# Editing a minibinder against DsrE

The target is the sulfur reduction protein DsrE from *Candidatus* Acidulodesulfobacterales, or possibly one domain of it.

Target sequence: MKLAILITTDKYKGHVENIIGSAKHLGYEIKCFIMDDGVNLLNDKNFVGKLKEAGSDVSLCEYSCSIRSIHEKVEGFLYASQYENASIINALTNEDRLLVF

Starting binder, 93 residues: NFIKSKLKQIKKLSKEALKGNIDKLDKVLDILKELKKEIKKDKGFSKKEKERLLDGVEALEIITKAMKKNPGNPSILRGGVRNIAGMLPQFFQ

Predicted complex (target, then binder):
Amino acid sequence: MKLAILITTDKYKGHVENIIGSAKHLGYEIKCFIMDDGVNLLNDKNFVGKLKEAGSDVSLCEYSCSIRSIHEKVEGFLYASQYENASIINALTNEDRLLVF
Amino acid sequence: NFIKSKLKQIKKLSKEALKGNIDKLDKVLDILKELKKEIKKDKGFSKKEKERLLDGVEALEIITKAMKKNPGNPSILRGGVRNIAGMLPQFFQ
């Protein structure tokens, strides 16, 4: 069972962290896409660490980073476009879940 | 403004899926096809800007098709509508 999480804002950091922790505990395959203001969370090393610790498959919008002057790249995260976002959603089945923040 | 008007239509039509009107997603796909054509022929966009906009339209097409494939999954339908709405402002930045 896949849990896809689309992160569009940096206002719900704690909720995202809690959901990811619970999803790991329950054995979910976690896929995250980060865009818009959500890319500001890439500057939060604790948040990044929690995504990696959960074994999350993380991708993000490079354009969102560029226009916010976020230049330091996080090792292991895929810097991509909205096409990757769409591909994640396209891979979901009726058994899977999609959350948007 | 042709593009802005069509994007607002897409947002409204995609919400119909939440009411069970999945057939409205076919209209969303029709509008997206039309937008793709208009973006490709518009000489006012730079090469990079055109490429980014077309990637956005193709992403919207894929999301809309994913919603159609999963009409019985409320999280995919709700997440799809929110994803579509979240992408629209990027067309004007």

The target's site includes a helical stretch from Gln82 to Asn90, a loop from Leu92 to Asp96, and a strand carrying Arg97, Leu98 and Val100. The binder meets it with helices 3 and 4 and the loop between them. All structures and outcomes here are computed, not measured in the lab.

Each variant is made from the running best and compared with it, beginning with the starting binder.

## 1. Serine 5 to glutamate

Is changing serine 5 to glutamate likely to make the binder stickier toward the target?

No, predicted binding is about unchanged. Position 5 lies in the binder's helix 1, where neither side chain keeps a contact with the target, so the new charge has no evident partner. The edit is not kept.

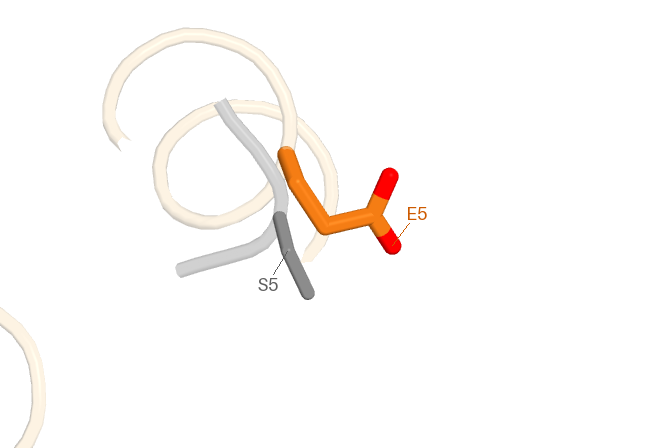
Serine 5 to glutamate, with no target residue near enough to draw; close-ups show the old side chain in gray, the new in orange and target residues in blue. In every panel, a dashed line is a polar contact in that particular model; the discussion ignores those that don't recur across predictions.

## 2. Serine 75 to asparagine

Is serine 75 to asparagine positive, negative or null for affinity?

Negative, the prediction says. Ser75, in the binder's helix 4, hydrogen-bonds to the backbone of target Leu98. Asparagine can make such bonds too, but its longer reach may fit poorly in this design. The variant has no reliably modelled placement to confirm that, and it is dropped.

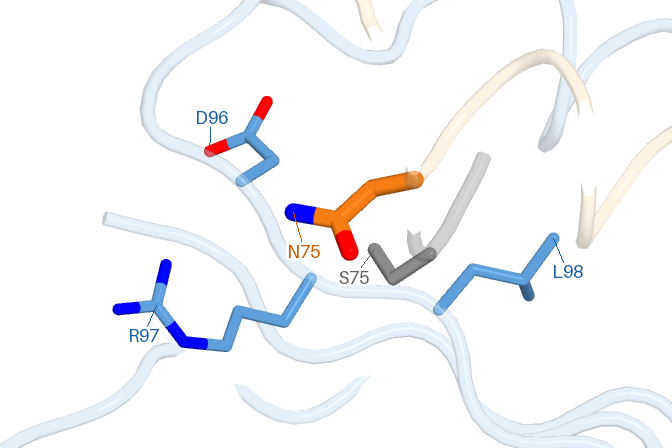
Serine 75 to asparagine, beside target Asp96, Arg97 and Leu98.

## 3. Serine 75 to alanine

Is serine 75 to alanine a gain, a loss or neutral for binding?

A large predicted loss. Alanine is small like serine but lacks the hydroxyl, so its side chain cannot bond to the backbone of target Leu98. Small size alone seems insufficient here, although the modelled complex is too uncertain to inspect. The binder keeps Ser75.

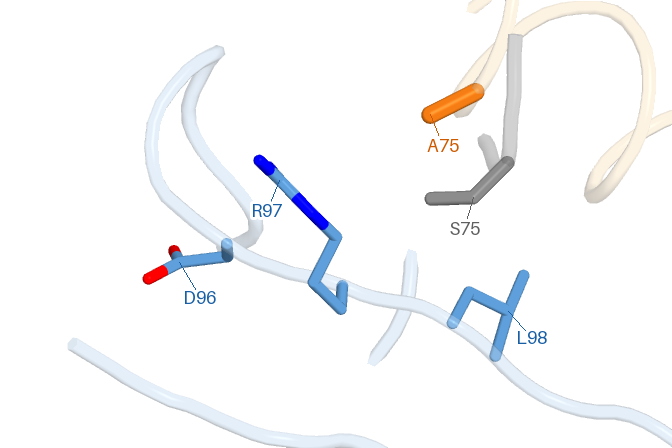
Serine 75 to alanine, beside target Asp96, Arg97 and Leu98.

## 4. Asparagine 73 to phenylalanine, glycine 79 to proline

Is combining asparagine 73 to phenylalanine with glycine 79 to proline an upgrade or a downgrade?

A steep downgrade in predicted binding. The binder's loop residue Asn73 hydrogen-bonds to the backbone of target Asn94 and Asp96, which a phenyl ring cannot do. Binder Gly79 grazes target Leu98 and Val100 from helix 4, which proline could distort. The variant cannot be placed with confidence, and either edit or both could be responsible. Neither is kept.

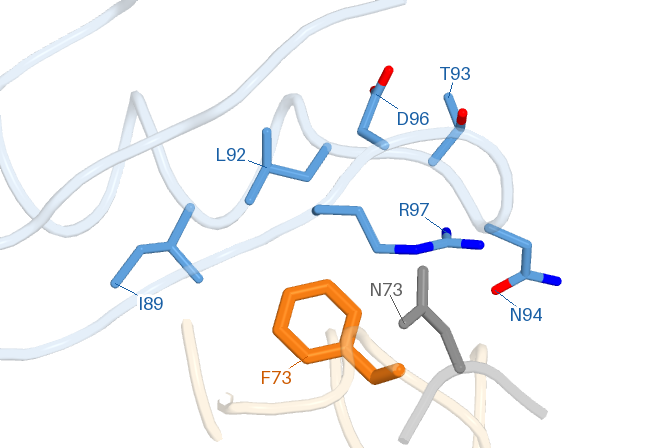
Asparagine 73 to phenylalanine, with target residues including Leu92, Thr93, Asn94 and Asp96.

## 5. Isoleucine 76 to alanine

Is isoleucine 76 to alanine likely to make the binder stickier?

No, it is predicted to be less sticky. Ile76 in the binder's helix 4 rests against target Leu92. A methyl group probably cannot cover that nonpolar surface as well, though the new arrangement is uncertain. Isoleucine stays.

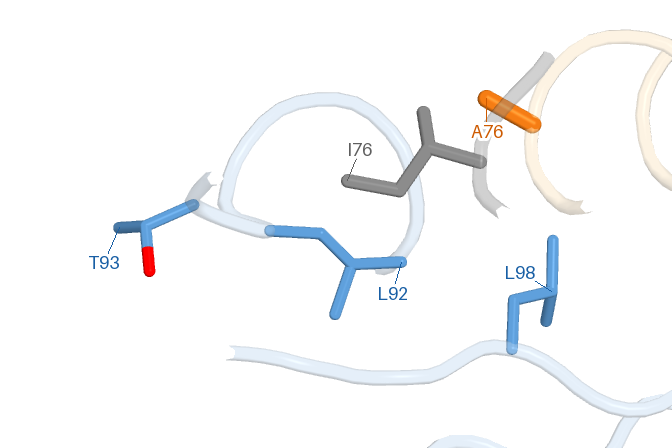
Isoleucine 76 to alanine, near target Leu92, Thr93 and Leu98.

## 6. Serine 5 to tyrosine

How does serine 5 to tyrosine rate for affinity: positive, negative or null?

Most likely null, as modelled. Even a large aromatic ring finds no lasting target contact from this part of helix 1. Together with the glutamate result, this suggests the position has little bearing on the interface. The edit is left behind.

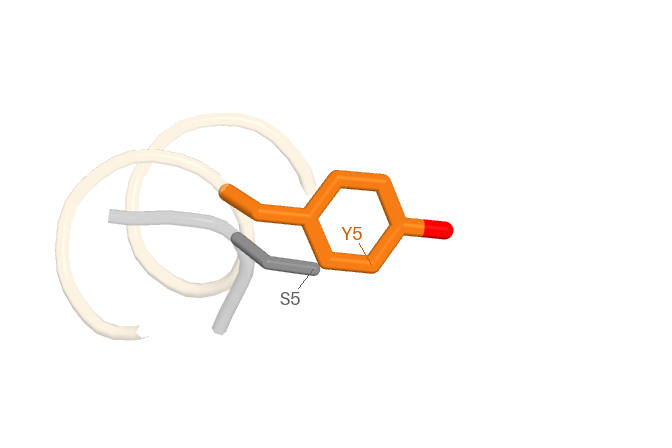
Serine 5 to tyrosine, with no target residue close enough to show.

## 7. Lysine 69 to proline

Does lysine 69 to proline count as a gain, a loss or neutral?

A loss of predicted binding. Lys69, at the end of the binder's helix 3, hydrogen-bonds to both the backbone and the side chain of target Asn90. Proline has no donor for those bonds and may also strain the helix. Without a dependable model of the complex, these explanations cannot be separated. The edit is discarded.

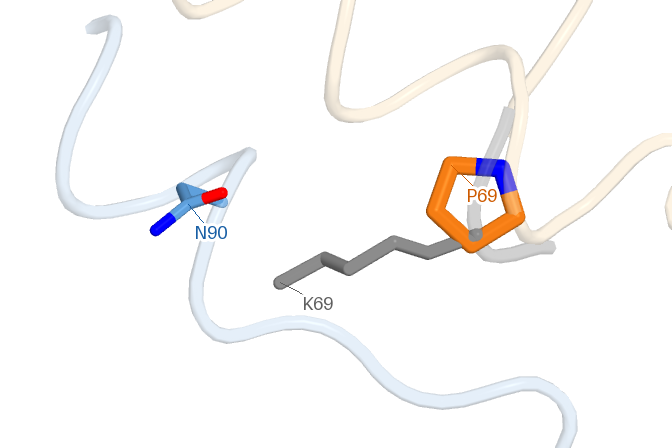
Lysine 69 to proline, next to target Asn90.

## 8. Lysine 69 to serine

For binding, is lysine 69 to serine an upgrade or a downgrade?

A predicted downgrade. Serine can donate a hydrogen bond, but is probably too short to reach target Asn90 as lysine does. Its actual contacts are unresolved. Since both serine and proline fare worse, losing the long, amine-tipped side chain is the simplest shared explanation. Lysine remains.

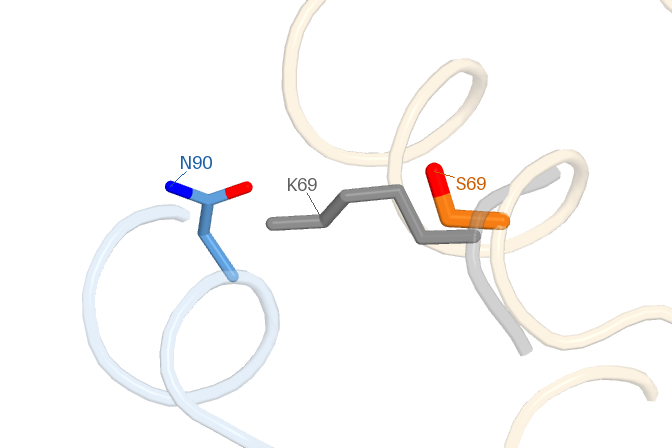
Lysine 69 to serine, next to target Asn90.

## 9. Alanine 66 to glutamate

Should alanine 66 to glutamate make the binder stickier?

No, it is expected to be far less sticky. Ala66 in the binder's helix 3 sits against target Ile89. Glutamate would plausibly crowd that nonpolar patch and bury a charge that prefers water. The prediction settles on no trustworthy arrangement, and alanine is retained.

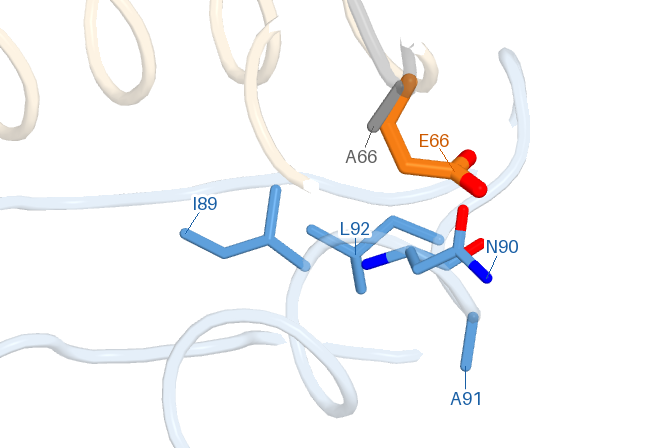
Alanine 66 to glutamate, laid onto the earlier design's pose beside target Ile89, Asn90, Ala91 and Leu92.

## 10. Glycine 79 to tyrosine

Is glycine 79 to tyrosine positive, negative or null for affinity?

Strongly negative, by the prediction. Binder Gly79 lies close to target Leu98 and Val100 even without a side chain, so a bulky ring may hold helix 4 away from that strand. The variant's placement is uncertain, but a need for glycine would also fit the earlier variant containing proline here. Glycine stays.

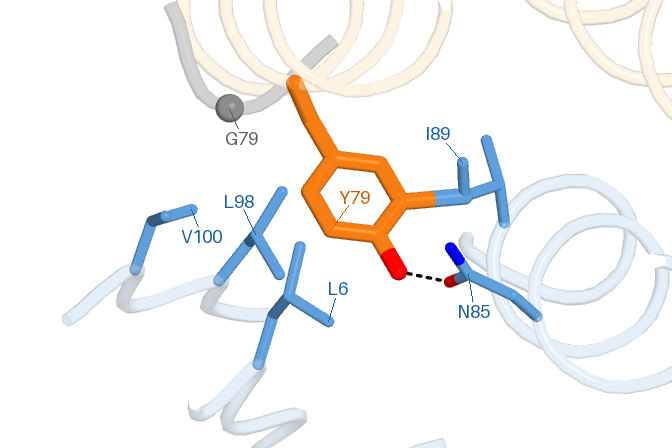
Glycine 79 to tyrosine, among target Leu6, Asn85, Ile89, Leu98 and Val100.

## 11. Asparagine 73 to glutamine

Is asparagine 73 to glutamine a gain, a loss or neutral for binding?

A computed loss. Glutamine keeps the amide but carries it a carbon farther out. The bonds from this binder loop to the backbone of target Asn94 and Asp96 may therefore depend on length as well as chemistry, though no reliable structure shows where glutamine goes. The starting binder is still the running best.

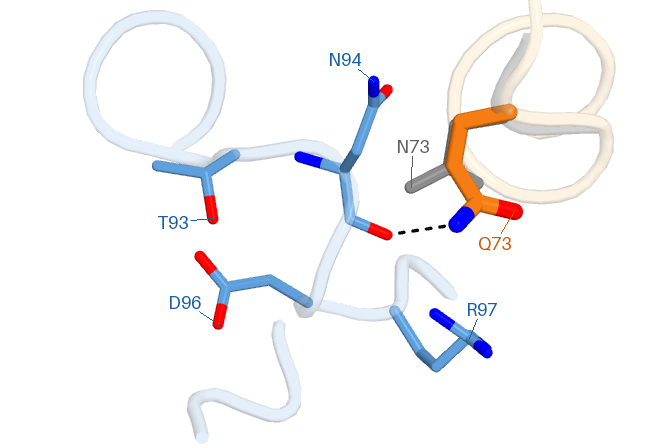
Asparagine 73 to glutamine, near target Thr93, Asn94, Asp96 and Arg97.

## 12. Glycine 86 to alanine

Is glycine 86 to alanine an upgrade or a downgrade for binding?

A large predicted upgrade. Gly86 in the binder's helix 4 lightly brushes target Met35 and Asp36. Alanine does the same and just reaches target Thr8. So faint a contact hardly explains the size of the change. The methyl may fill a small gap, or steady the helix, since alanine favors helices more than glycine does. This variant becomes the running best.

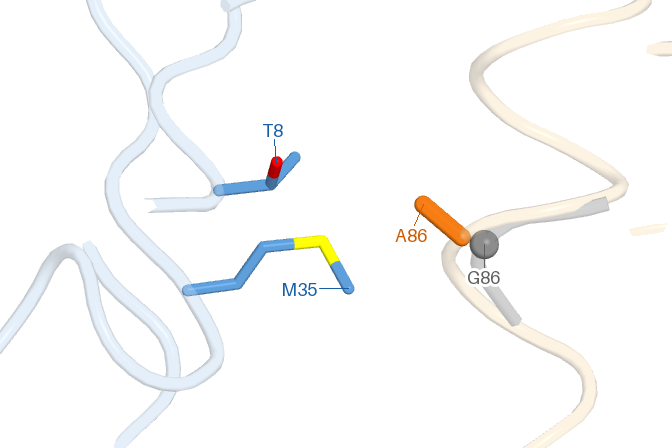
Glycine 86 to alanine, beside target Thr8 and Met35.

## 13. Glycine 56 to leucine

Is glycine 56 to leucine likely to make the binder stickier?

Yes, it is predicted to be stickier. Gly56 in the binder's helix 3 has no consistent target contact, whereas leucine lies against target Gln82. Binder Gln90 also settles against target Met35 and Gln82. Glutamine has a nonpolar stretch below its amide, and leucine may help by covering it while supporting the helix. The edit joins Ala86 in the running best.

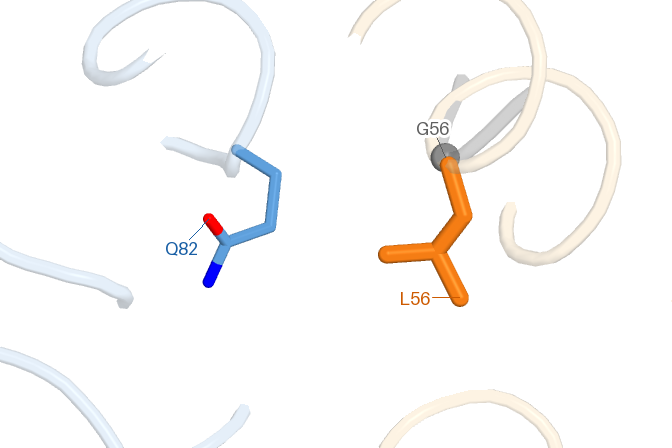
Glycine 56 to leucine, beside target Gln82.

## 14. Serine 75 to asparagine, with Leu56 and Ala86 present

On this running best, is serine 75 to asparagine positive, negative or null?

Strongly negative for predicted affinity. Binder Ser75 here leans on target Arg97 and bonds to the backbone of target Leu98, while asparagine only skims them. Binder Ala66 also loses its contact with target Ile89, and binder Lys69 and Asn73 lose bonds to the target backbone at Asn90 and Asp96, respectively. Binder Met87 gains contact with target Asn85, but overall the larger residue appears to unseat its neighbors. Serine stays.

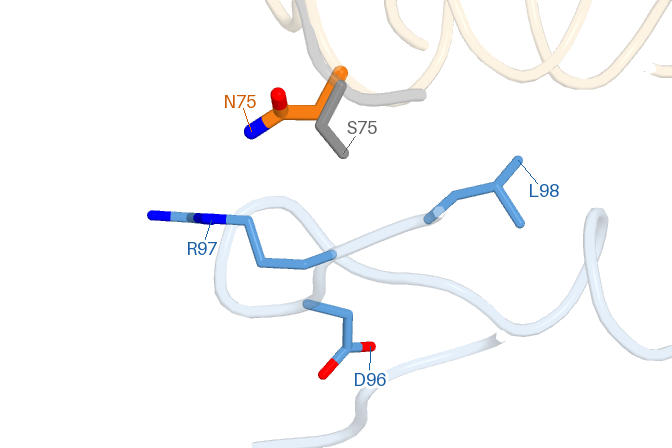
Serine 75 to asparagine, with target Asp96, Arg97 and Leu98.

## 15. Glutamate 61 to lysine, glycine 80 to serine

Is glutamate 61 to lysine together with glycine 80 to serine a gain, a loss or neutral?

A gain in predicted binding. Position 61 in the binder's helix 3 holds no target contact with either charge. In helix 4, binder Gly80 grazes target Leu98, and serine grazes target Ile89 as well. Meanwhile, binder Asn83 loses its packing against target Ile89, as does binder Gln90 against target Met35.

These contacts do not explain the gain. Altered surface charge or a less flexible helix could contribute, but neither edit is tested alone. Both enter the running best.

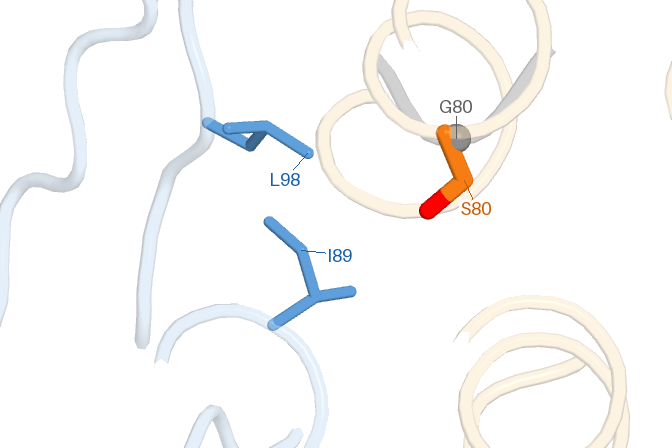
Glycine 80 to serine, near target Ile89 and Leu98.

## 16. Alanine 66 to glycine

For binding, is alanine 66 to glycine an upgrade or a downgrade?

A modelled downgrade. Removing the methyl ends this position's contact with target Ile89, and binder Ile63 loses that partner too, although binder Met87 gains contact with target Asn85. Glycine may also loosen helix 3. With glutamate disfavored as well, the position seems to need a small nonpolar side chain. Alanine is kept.

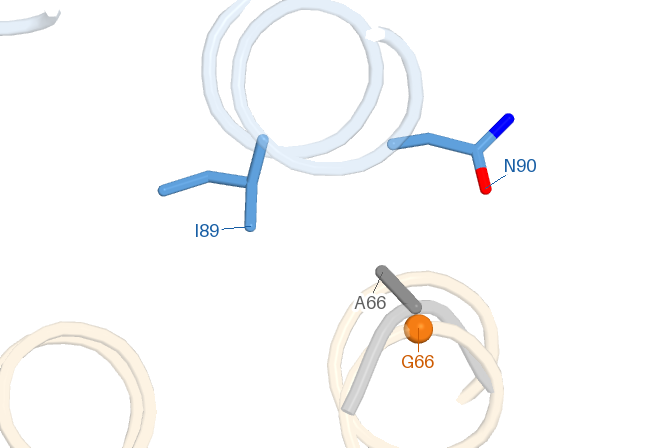
Alanine 66 to glycine, beside target Ile89 and Asn90.

## 17. Serine 75 to asparagine, with Lys61 and Ser80 present

Is serine 75 to asparagine likely to make this running best stickier?

No, expected binding is about unchanged. This time asparagine preserves serine's contact with target Arg97 and its bond to the target's Leu98 backbone. Binder Asn73 trades a bond to the backbone of target Asp96 for one to the side chain of target Asn94. Binder Asp55 gains a bond to the target's Gln82 backbone, and binder Ala66 meets target Asn90.

The edits at binder positions 61 and 80, singly or together, appear to let the interface accommodate asparagine. It brings no clear advantage, so serine stays.

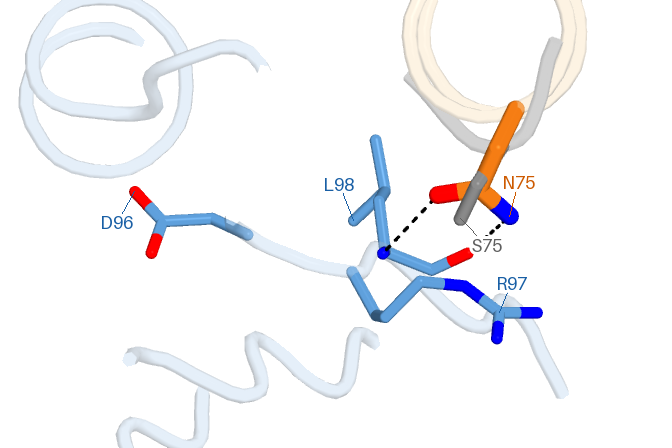
Serine 75 to asparagine, alongside target Asp96, Arg97 and Leu98.

## 18. Glutamate 51 to alanine, serine 75 to asparagine

Is glutamate 51 to alanine plus serine 75 to asparagine positive, negative or null?

Null for predicted affinity, most likely. Position 51 in the binder's helix 3 has no stable target partner before or after, and binder Asn75 again engages target Arg97 and Leu98. Binder Lys69 and Asn73 lose their bonds to the target backbone. New contacts may compensate: binder Asp55 bonds to the target's Gln82 backbone, binder Asn73 bonds to the target's Asn94 side chain, and binder Met87 meets target Asn85. Neither edit is kept.

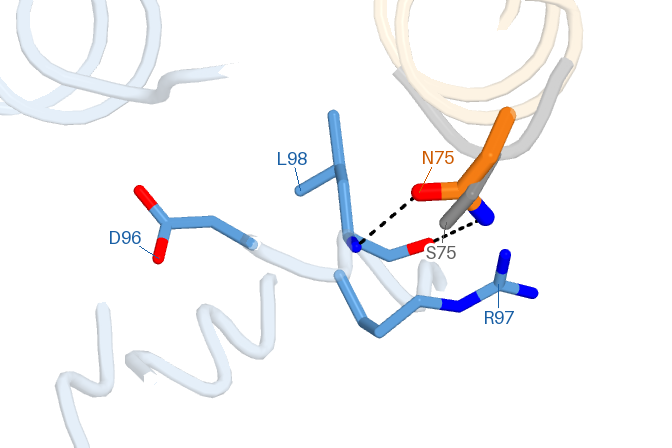
Serine 75 to asparagine, near target Asp96, Arg97 and Leu98.

## 19. Leucine 35 to isoleucine

Is leucine 35 to isoleucine a gain, a loss or neutral for binding?

Neutral, as predicted. The edit exchanges similarly sized nonpolar side chains in the binder's helix 2, and neither maintains contact with the target. The running best is unchanged.

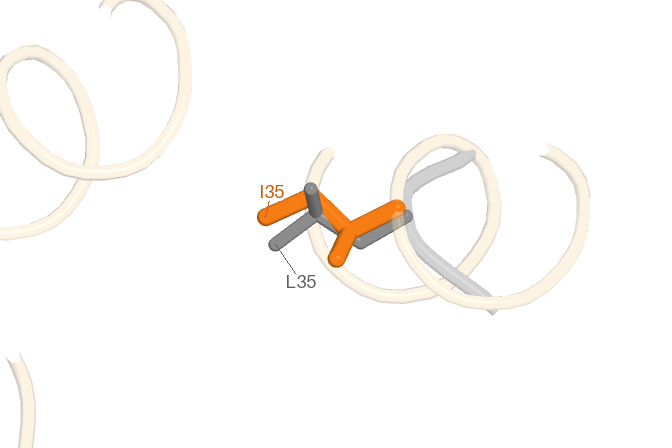
Leucine 35 to isoleucine, with no target residue near enough to appear.

## The resulting design

The overall best is variant 15, whose predicted binding is far better than the start's and whose interface is modelled with confidence. It carries glycine 56 to leucine, glutamate 61 to lysine, glycine 80 to serine and glycine 86 to alanine.

Final sequence: NFIKSKLKQIKKLSKEALKGNIDKLDKVLDILKELKKEIKKDKGFSKKEKERLLDLVEALKIITKAMKKNPGNPSILRGSVRNIAAMLPQFFQ

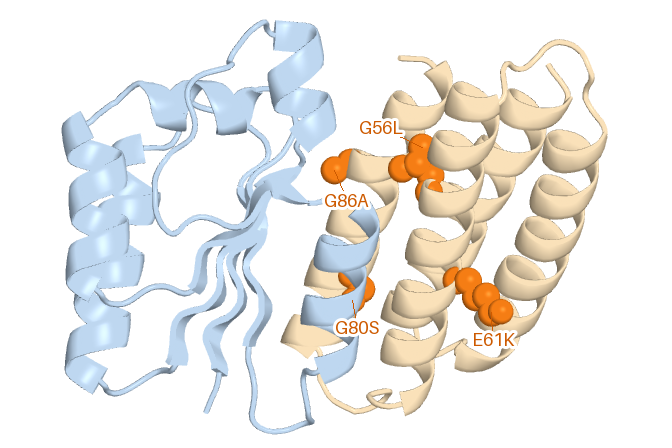
The final complex, with the target in pale blue, the binder in pale orange and side chains that differ from the start as orange spheres.

## What this target wants from a binder

The predictions favor a closely fitted nonpolar face on helix 3. Binder Leu56 and Ala59 cover target Gln82, while binder Ile62, Ile63 and Ala66 together cover target Tyr83, Ala86 and Ile89. Leucine is preferred to glycine at 56, and alanine to either glycine or glutamate at 66. On helix 4, they favor isoleucine's bulk at 76 against target Leu92, glycine at 79 and alanine at 86. Binder Lys61 and Ser80 are supported only as a pair.

They also favor polar side chains of suitable length facing the target backbone: the binder's long Lys69 for target Asn90, its compact Asn73 for target Asn94 and Asp96, and its Ser75 for target Leu98. Binder Asn83 bonds to target Asn85, and binder Gln90 to target Asp36, Ser64 and Gln82, though no edit tests their importance.

The predictions argue against bulk at binder position 79, glutamate at 66, trimming 66, 69 or 76, lengthening 73, and removing the hydrogen-bonding group at 75. Asparagine at 75 ranges from very costly to neutral depending on the other edits, so serine is the safer predicted choice.